The surface this binder covers is mostly helical, with aromatic side chains lying among polar and charged ones and the start of the chain at one edge. It belongs to the retrovirus-related Pol polyprotein from transposon TNT 1-94 of Mesangiospermae, and the sequence here may be a single domain.

Target: MIKLDSTNYSIWKSRMENLLFCRDLYDPIEASGTKPADKSEEDWKKANKKTIGMIRKWIDQRIYHHVSSETNAFNLWKKLSEIFEFKNAQNKAFLIRKLVNLK

Starting minibinder, 69 residues: SRAKKIRKLRKLELGLRLARRGRASYIAAIARTSDSERDEMLRRDLFEIEQNIKDIKRRKARAERALAA

Co-folded model of the target and the binder:
């Protein structure tokens, strides 16, 4: 799997979501990050740690320092989104401007 | 329980949507990439995504049959 860097958030995100789903580790990053009613607190704590570990494995070392203190998978995922979706929004604005000018 | 079977099917549908989104993103990235090393890495990931799609489709078909039974 490719590692997250400043150039690849969109494809990295899509691949990571697929990977987490296939490993049964997607629930900790879904919506509110709320524990499912049918899961014990112990199993949820383990799933959260495994999900964090999987995400951290595929982050560039320099990016990892920005999120290294996160102990909640949902918060880690949200912080990555906040960091990289701003850059994607800037790129998207540039592309939208190009599309408007092509008329 | 029917409720459990429905939840399992919904999760597999979500999984398939996630995998198809990933596949589309990787196809687009491959089309933009001229570097051979990056192209090879992307194509290896795409292969894994395509295998995951096949697996999720099989699991979804089983879940659909179980719900219909």
């Amino acid at each position: 799997m490719i590692k997250l860097d400043s150039t690849n958030y969109s494809i990295w995100k899509s691949r990571m979501e697929n990977l987490l789903f296939c490993r049964d580790l997607y629930d900790p990053i879904e919506a509110s990050g709320t524990k499912p009613a049918d899961k014990s607190e112990e199993d949820w704590k383990k799933a959260n740690k495994k999900t964090i570990g999987m995400i951290r494995k595929w982050i560039d070392q320099r990016i990892y320092h920005h999120v290294s203190s996160e102990t909640n998978a949902f918060n880690l995922w949200k912080k990555l989104s906040e960091i990289f979706e701003f850059k994607n929004a800037q790129n998207k604005a540039f592309l939208i401007r190009k599309l408007v000018n092509l008329k | 329980s029917r409720a459990k079977k429905i939840r399992k099917l919904r999760k597999l549908e979500l999984g398939l949507r996630l995998a198809r989104r990933g596949r589309a993103s990787y196809i687009a990235a491959i089309a933009r990439t001229s570097d051979s090393e990056r192209d090879e890495m992307l194509r290896r990931d795409l292969f894994e995504i395509e295998q995951n799609i096949k697996d999720i489709k099989r699991r979804k078909a089983r879940a659909e049959r179980a719900l219909a039974a």

Binder helix 1 runs from target Asp27 past Tyr26 and Glu17 to Ile11, while helix 2 stretches from target Met1 past Arg15 and Asn18 to Phe21 and Cys22. All structures, and all verdicts on binding, are computed rather than measured. Each mutant is made from the running best, initially the starting design, and changes always refer to the binder.

The first mutant, N52T, replaces an asparagine that hydrogen-bonds to target Asn18 and rests against Cys22. Its predicted binding outlook is strongly negative, and no reliable bound arrangement emerges. The shorter, branched threonine may be unable to reach the same partners.

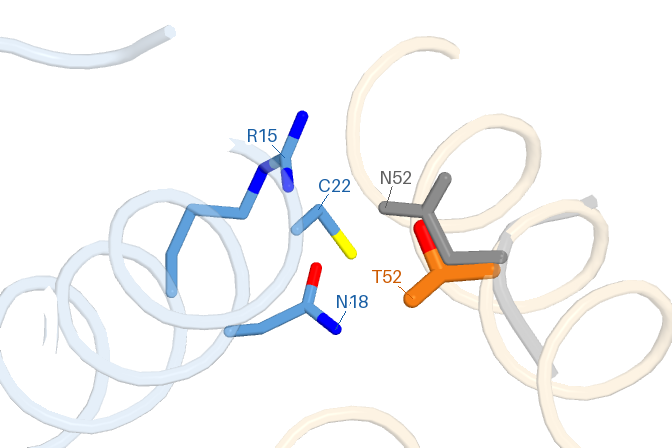
N52T is laid onto the earlier design's pose, with the old side chain gray, the new one orange, and target Arg15, Asn18 and Cys22 blue. These views use one predicted model apiece and draw its polar contacts as dashes; the text follows the consensus of the predictions, so the two can differ.

The next mutant combines L18F, R21K, Y26Q and A29V. Binder Leu18 touches target Glu17 and Tyr26, and binder Arg21 pairs with that glutamate. Binder Tyr26 and Ala29 meet target Ile11, the tyrosine also reaching Arg15. The modelled grip loosens greatly. The binder's placement is uncertain, and no single change can be blamed.

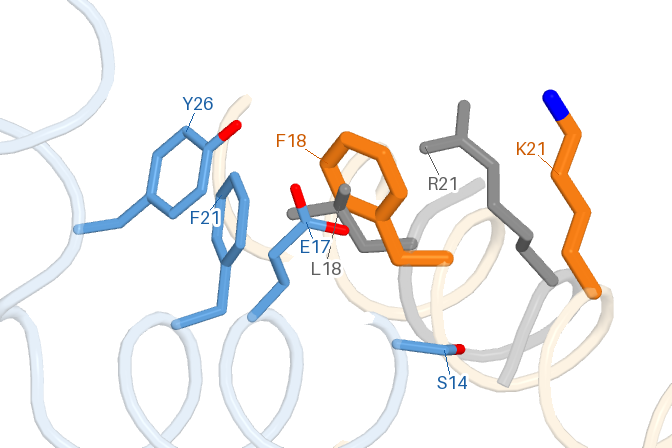
L18F and R21K are shown with target Ser14, Glu17, Phe21 and Tyr26.

I49K replaces an isoleucine lying against target Arg15. With it in place, predicted binding is weaker than for the running best. There is no dependable pose, but repulsion between lysine and arginine is a plausible cause.

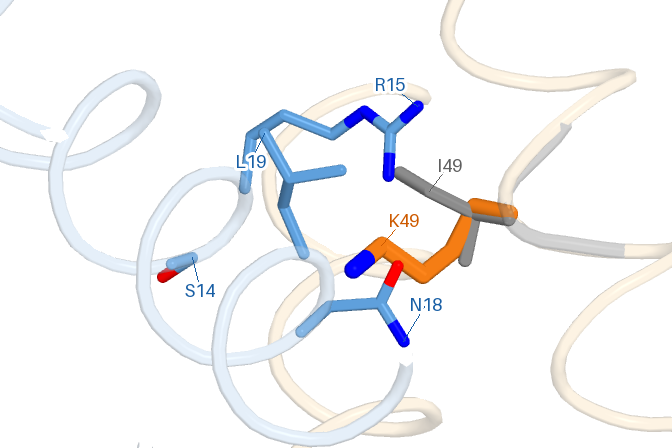
I49K is laid onto the earlier pose beside target Ser14, Arg15, Asn18 and Leu19.

K11M changes a lysine that forms a salt bridge with target Asp27. This mutant is expected to bind worse. Methionine only grazes target Phe21 and Asp27, and a new bridge from binder Arg7 to target Asp38 apparently cannot make up for the lost one.

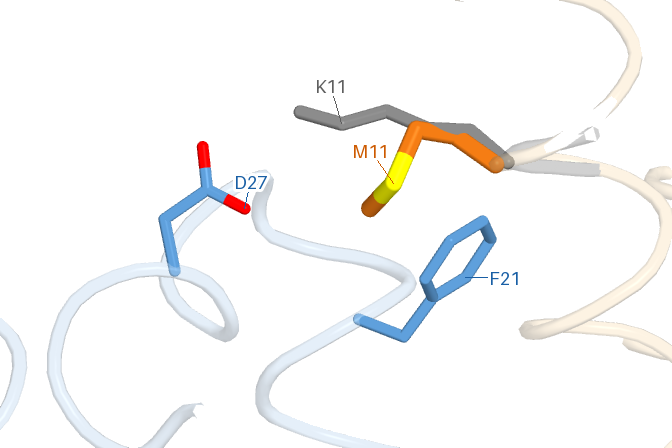
K11M is shown with target Phe21 and Asp27.

L14F changes a leucine resting on target Tyr26. The computed effect on binding is favorable, and this mutant becomes the running best. Phenylalanine keeps the contact, perhaps offering the tyrosine a broader surface. Elsewhere, binder Ile56 meets target Cys22 and binder Arg59 pairs with target Asp24.

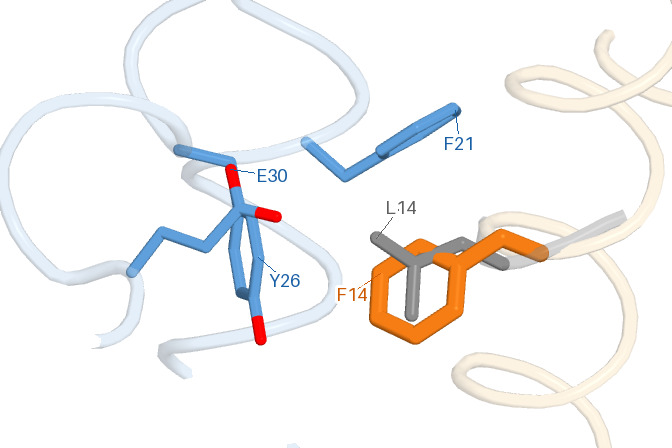
L14F is shown with target Phe21, Tyr26 and Glu30.

F14W, R38M, D45L and N52E come together. On the target, the old phenylalanine touches Tyr26, the arginine brushes Thr7 and Asn8, the aspartate contacts Met1, Arg15 and the Ile2 backbone, and the asparagine engages Asn18 and Cys22. The predicted outlook is strongly negative. Without a trustworthy pose, the contacts offer no explanation.

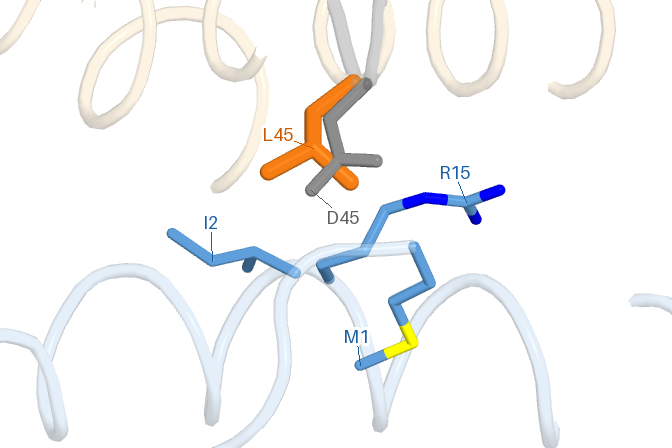
D45L is laid onto the earlier pose beside target Met1, Ile2 and Arg15.

K11M returns, now alongside binder Phe14, and again replaces the partner of target Asp27. The modelled grip loosens. Methionine does settle against target Phe21 this time, which suggests that nonpolar contact here is no substitute for a charge pair.

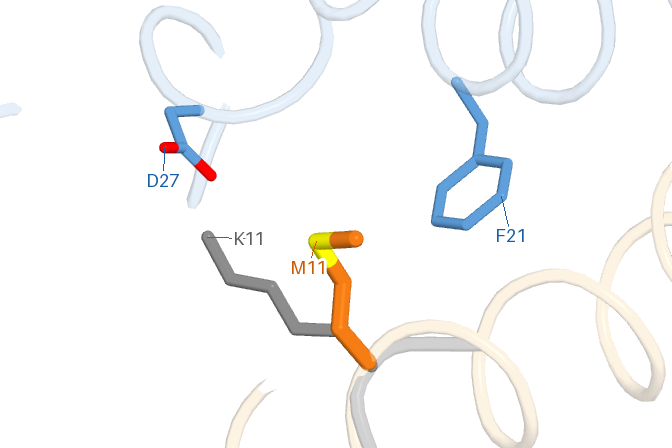
K11M appears beside target Phe21 and Asp27.

G22T adds a side chain where glycine scarcely reaches target Ser14. Predicted binding is stronger than for the running best, so the change is carried forward. Threonine hydrogen-bonds to the side chain and backbone of target Ser14 and nestles against it, Arg15 and Asn18. Filling this polar gap seems to outweigh contacts lost with target Ile2, Ile11 and Cys22.

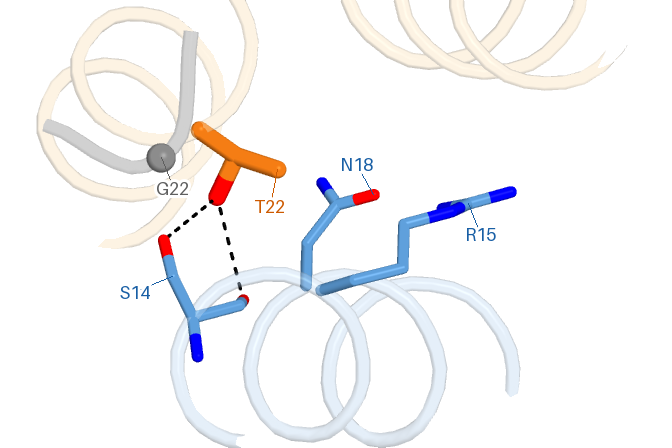
G22T is shown with target Ser14, Arg15 and Asn18.

I49L swaps the isoleucine on target Arg15 for its isomer. The mutant is expected to bind about as well, and is not kept. Leucine preserves the packing, while binder Asn52 moves its hydrogen bond from target Asn18 to Arg15, and binder Glu48 loses its bridge to that arginine. Either aliphatic shape appears adequate.

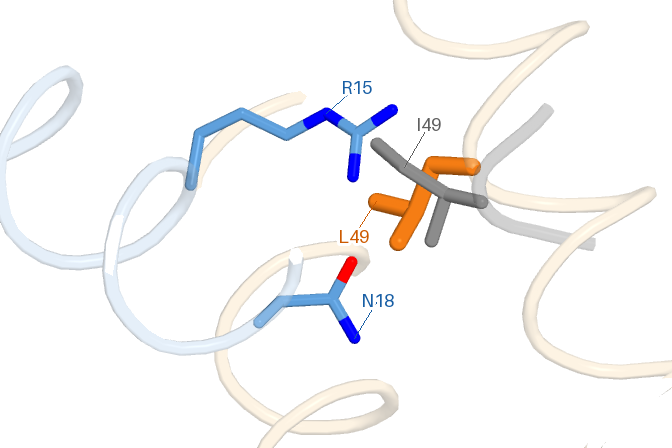
I49L is shown with target Arg15 and Asn18.

E48N replaces the glutamate paired with target Arg15. The computed effect is neutral, and the running best stands. Asparagine hardly contacts the arginine, so this bridge seems dispensable, perhaps because water competes for the charges.

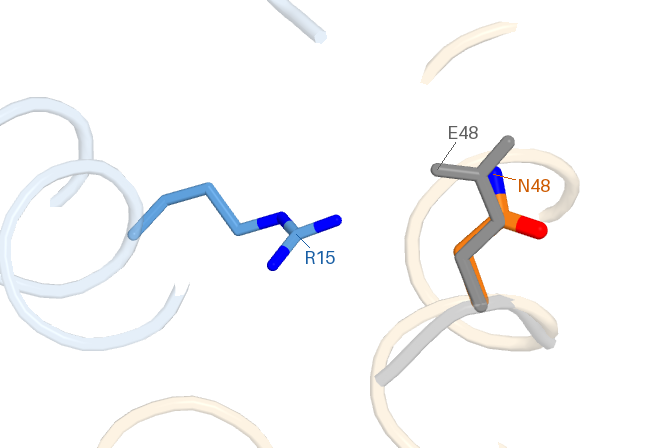
E48N is shown with target Arg15.

Now consider K11R, A19L, S25I and N52D together. On the target, the old lysine pairs with Asp27, the alanine skims Asn18, the serine touches Ile11, and the asparagine hydrogen-bonds to Asn18 and contacts Cys22. The predicted outlook is positive, and all four enter the running best.

Binder Arg11 now bridges target Asp27 and Glu30 while lying on Phe21. Binder Leu19 covers target Asn18 and Cys22, binder Ile25 stays on target Ile11, and binder Asp52 pairs with target Arg15 while still touching Cys22. Binder Phe14 and Leu18 also reach target Phe21, though Leu18 leaves target Glu17 and binder Asp45 leaves target Arg15. Fuller packing and better charge matching may both help, but no change is isolated.

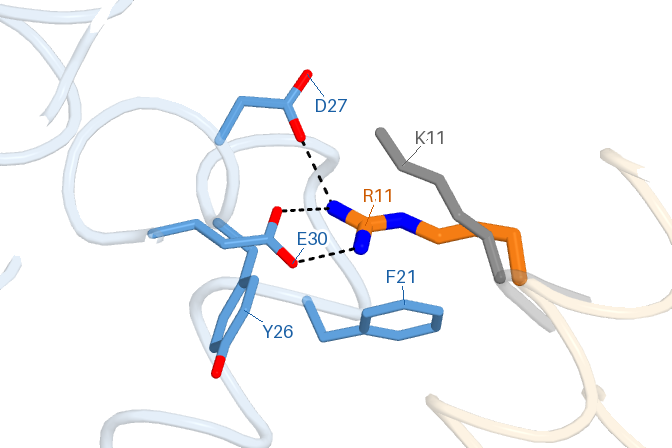
K11R is shown with target Phe21, Tyr26, Asp27 and Glu30.

G15K adds a side chain where glycine lightly touches target Phe21. The modelled grip loosens sharply. Lysine lies against target Phe21 and Cys22, but binder Arg11 loses target Phe21, Asp27 and Glu30. The added bulk or charge probably displaces that arginine, and gains near the start of the target chain do not compensate.

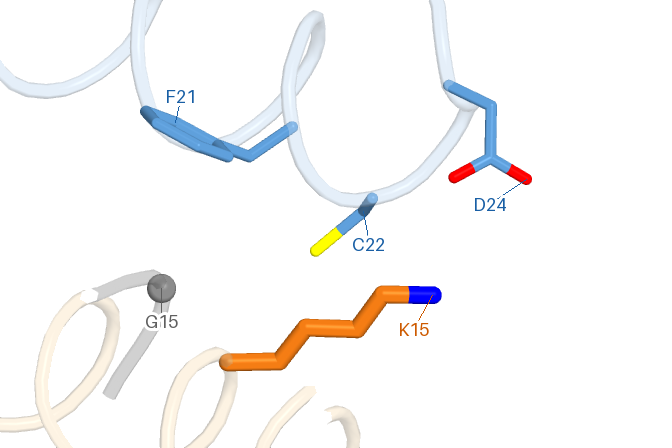
G15K is shown with target Phe21, Cys22 and Asp24.

Another mutant joins L18F, L19G, Y26H and D45P. On the target, the two leucines cover Asn18, Phe21, Cys22 and Tyr26, the old tyrosine meets Ile11 and Arg15, and the aspartate hydrogen-bonds to the Met1 backbone. Predicted binding is far weaker than for the running best, with no credible placement. Glycine and proline tend to destabilize helices, though any of the changes could contribute.

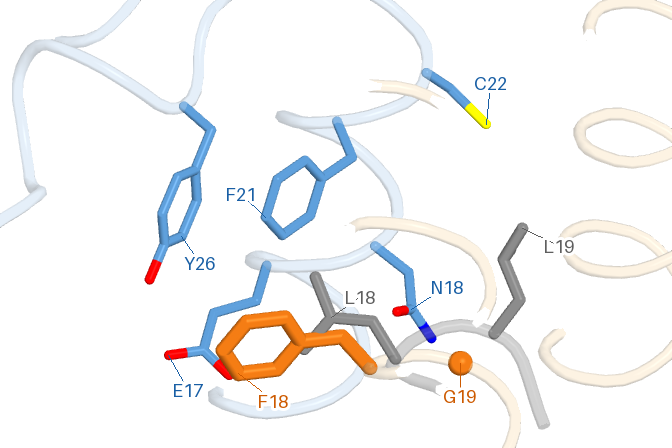
L18F and L19G are shown with target Glu17, Asn18, Phe21, Cys22 and Tyr26.

R11K, L18N, T22Q and D52M alter, respectively, the residues bridging target Asp27 and Glu30, covering Phe21 and Tyr26, hydrogen-bonding to Ser14 and Asn18, and pairing with Arg15. This mutant is expected to bind far worse. Its pose is unresolved, and the individual effects cannot be separated.

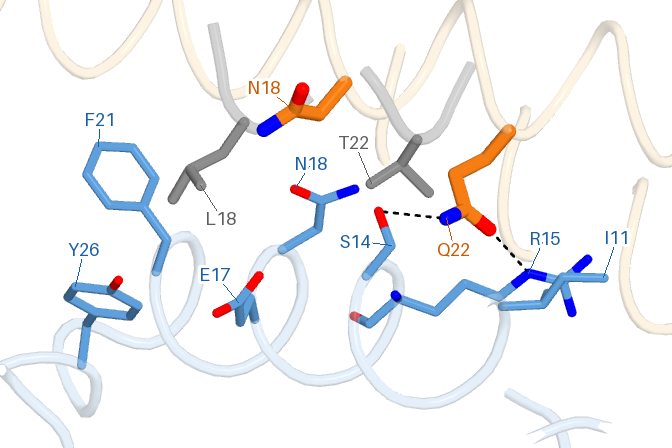
T22Q and L18N are shown with target Ile11, Ser14, Arg15, Glu17, Asn18, Phe21 and Tyr26.

L18Y replaces the leucine that sits on target Phe21 and Tyr26 and hydrogen-bonds through its backbone to Asn18. The computed effect is severely detrimental. Tyrosine instead touches target Ser14 and hydrogen-bonds to Glu17, while binder Phe14 loses target Phe21 and binder Thr22 loses its bond to the Ser14 backbone. The ring may be too large for the leucine's niche.

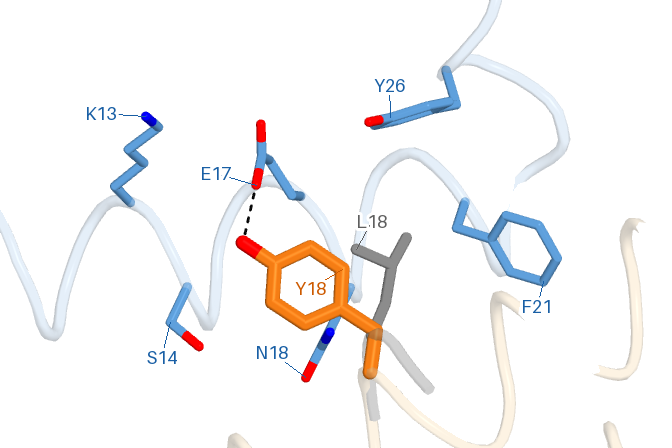
L18Y is shown with target Lys13, Ser14, Glu17, Asn18, Phe21 and Tyr26.

I56V shortens a residue in glancing contact with target Phe21. The predicted outlook is neutral, and isoleucine stays. Valine makes equally faint contact, suggesting a peripheral position.

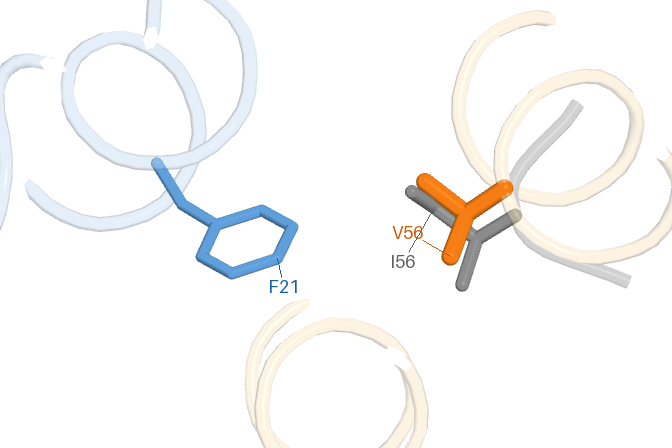
I56V is shown with target Phe21.

The overall best carries K11R, L14F, A19L, G22T, S25I and N52D. It is predicted to bind far better than the start, with a confidently modelled interface.

Final sequence: SRAKKIRKLRRLEFGLRLLRRTRAIYIAAIARTSDSERDEMLRRDLFEIEQDIKDIKRRKARAERALAA

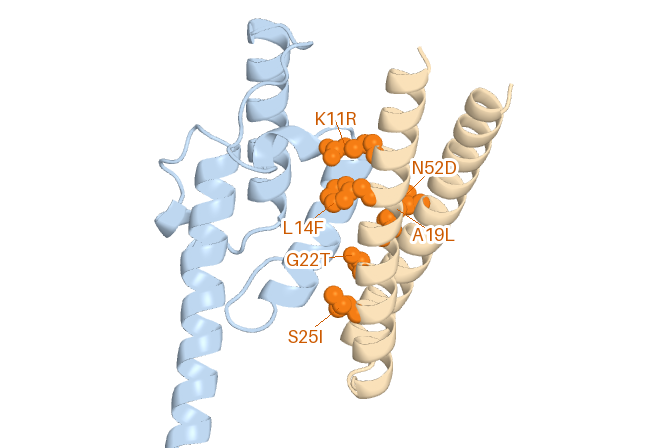
The final complex shows the target in pale blue and the binder in pale orange, with side chains that differ from the start as orange spheres.

For this target, the predictions favor a positive side chain at binder position 11, facing target Asp27 and Glu30, with phenylalanine at 14 and leucine at 18 over target Phe21 and Tyr26. They favor threonine at binder position 22 beside target Ser14, and an aliphatic residue at 49 against target Arg15. Binder Arg11, Leu19, Ile25 and Asp52 are supported as a group, while positions 48 and 56 tolerate the shorter residues tried. The predictions argue against removing the charge at binder position 11, and against lysine at 15 or 49, tyrosine at 18 and threonine at 52.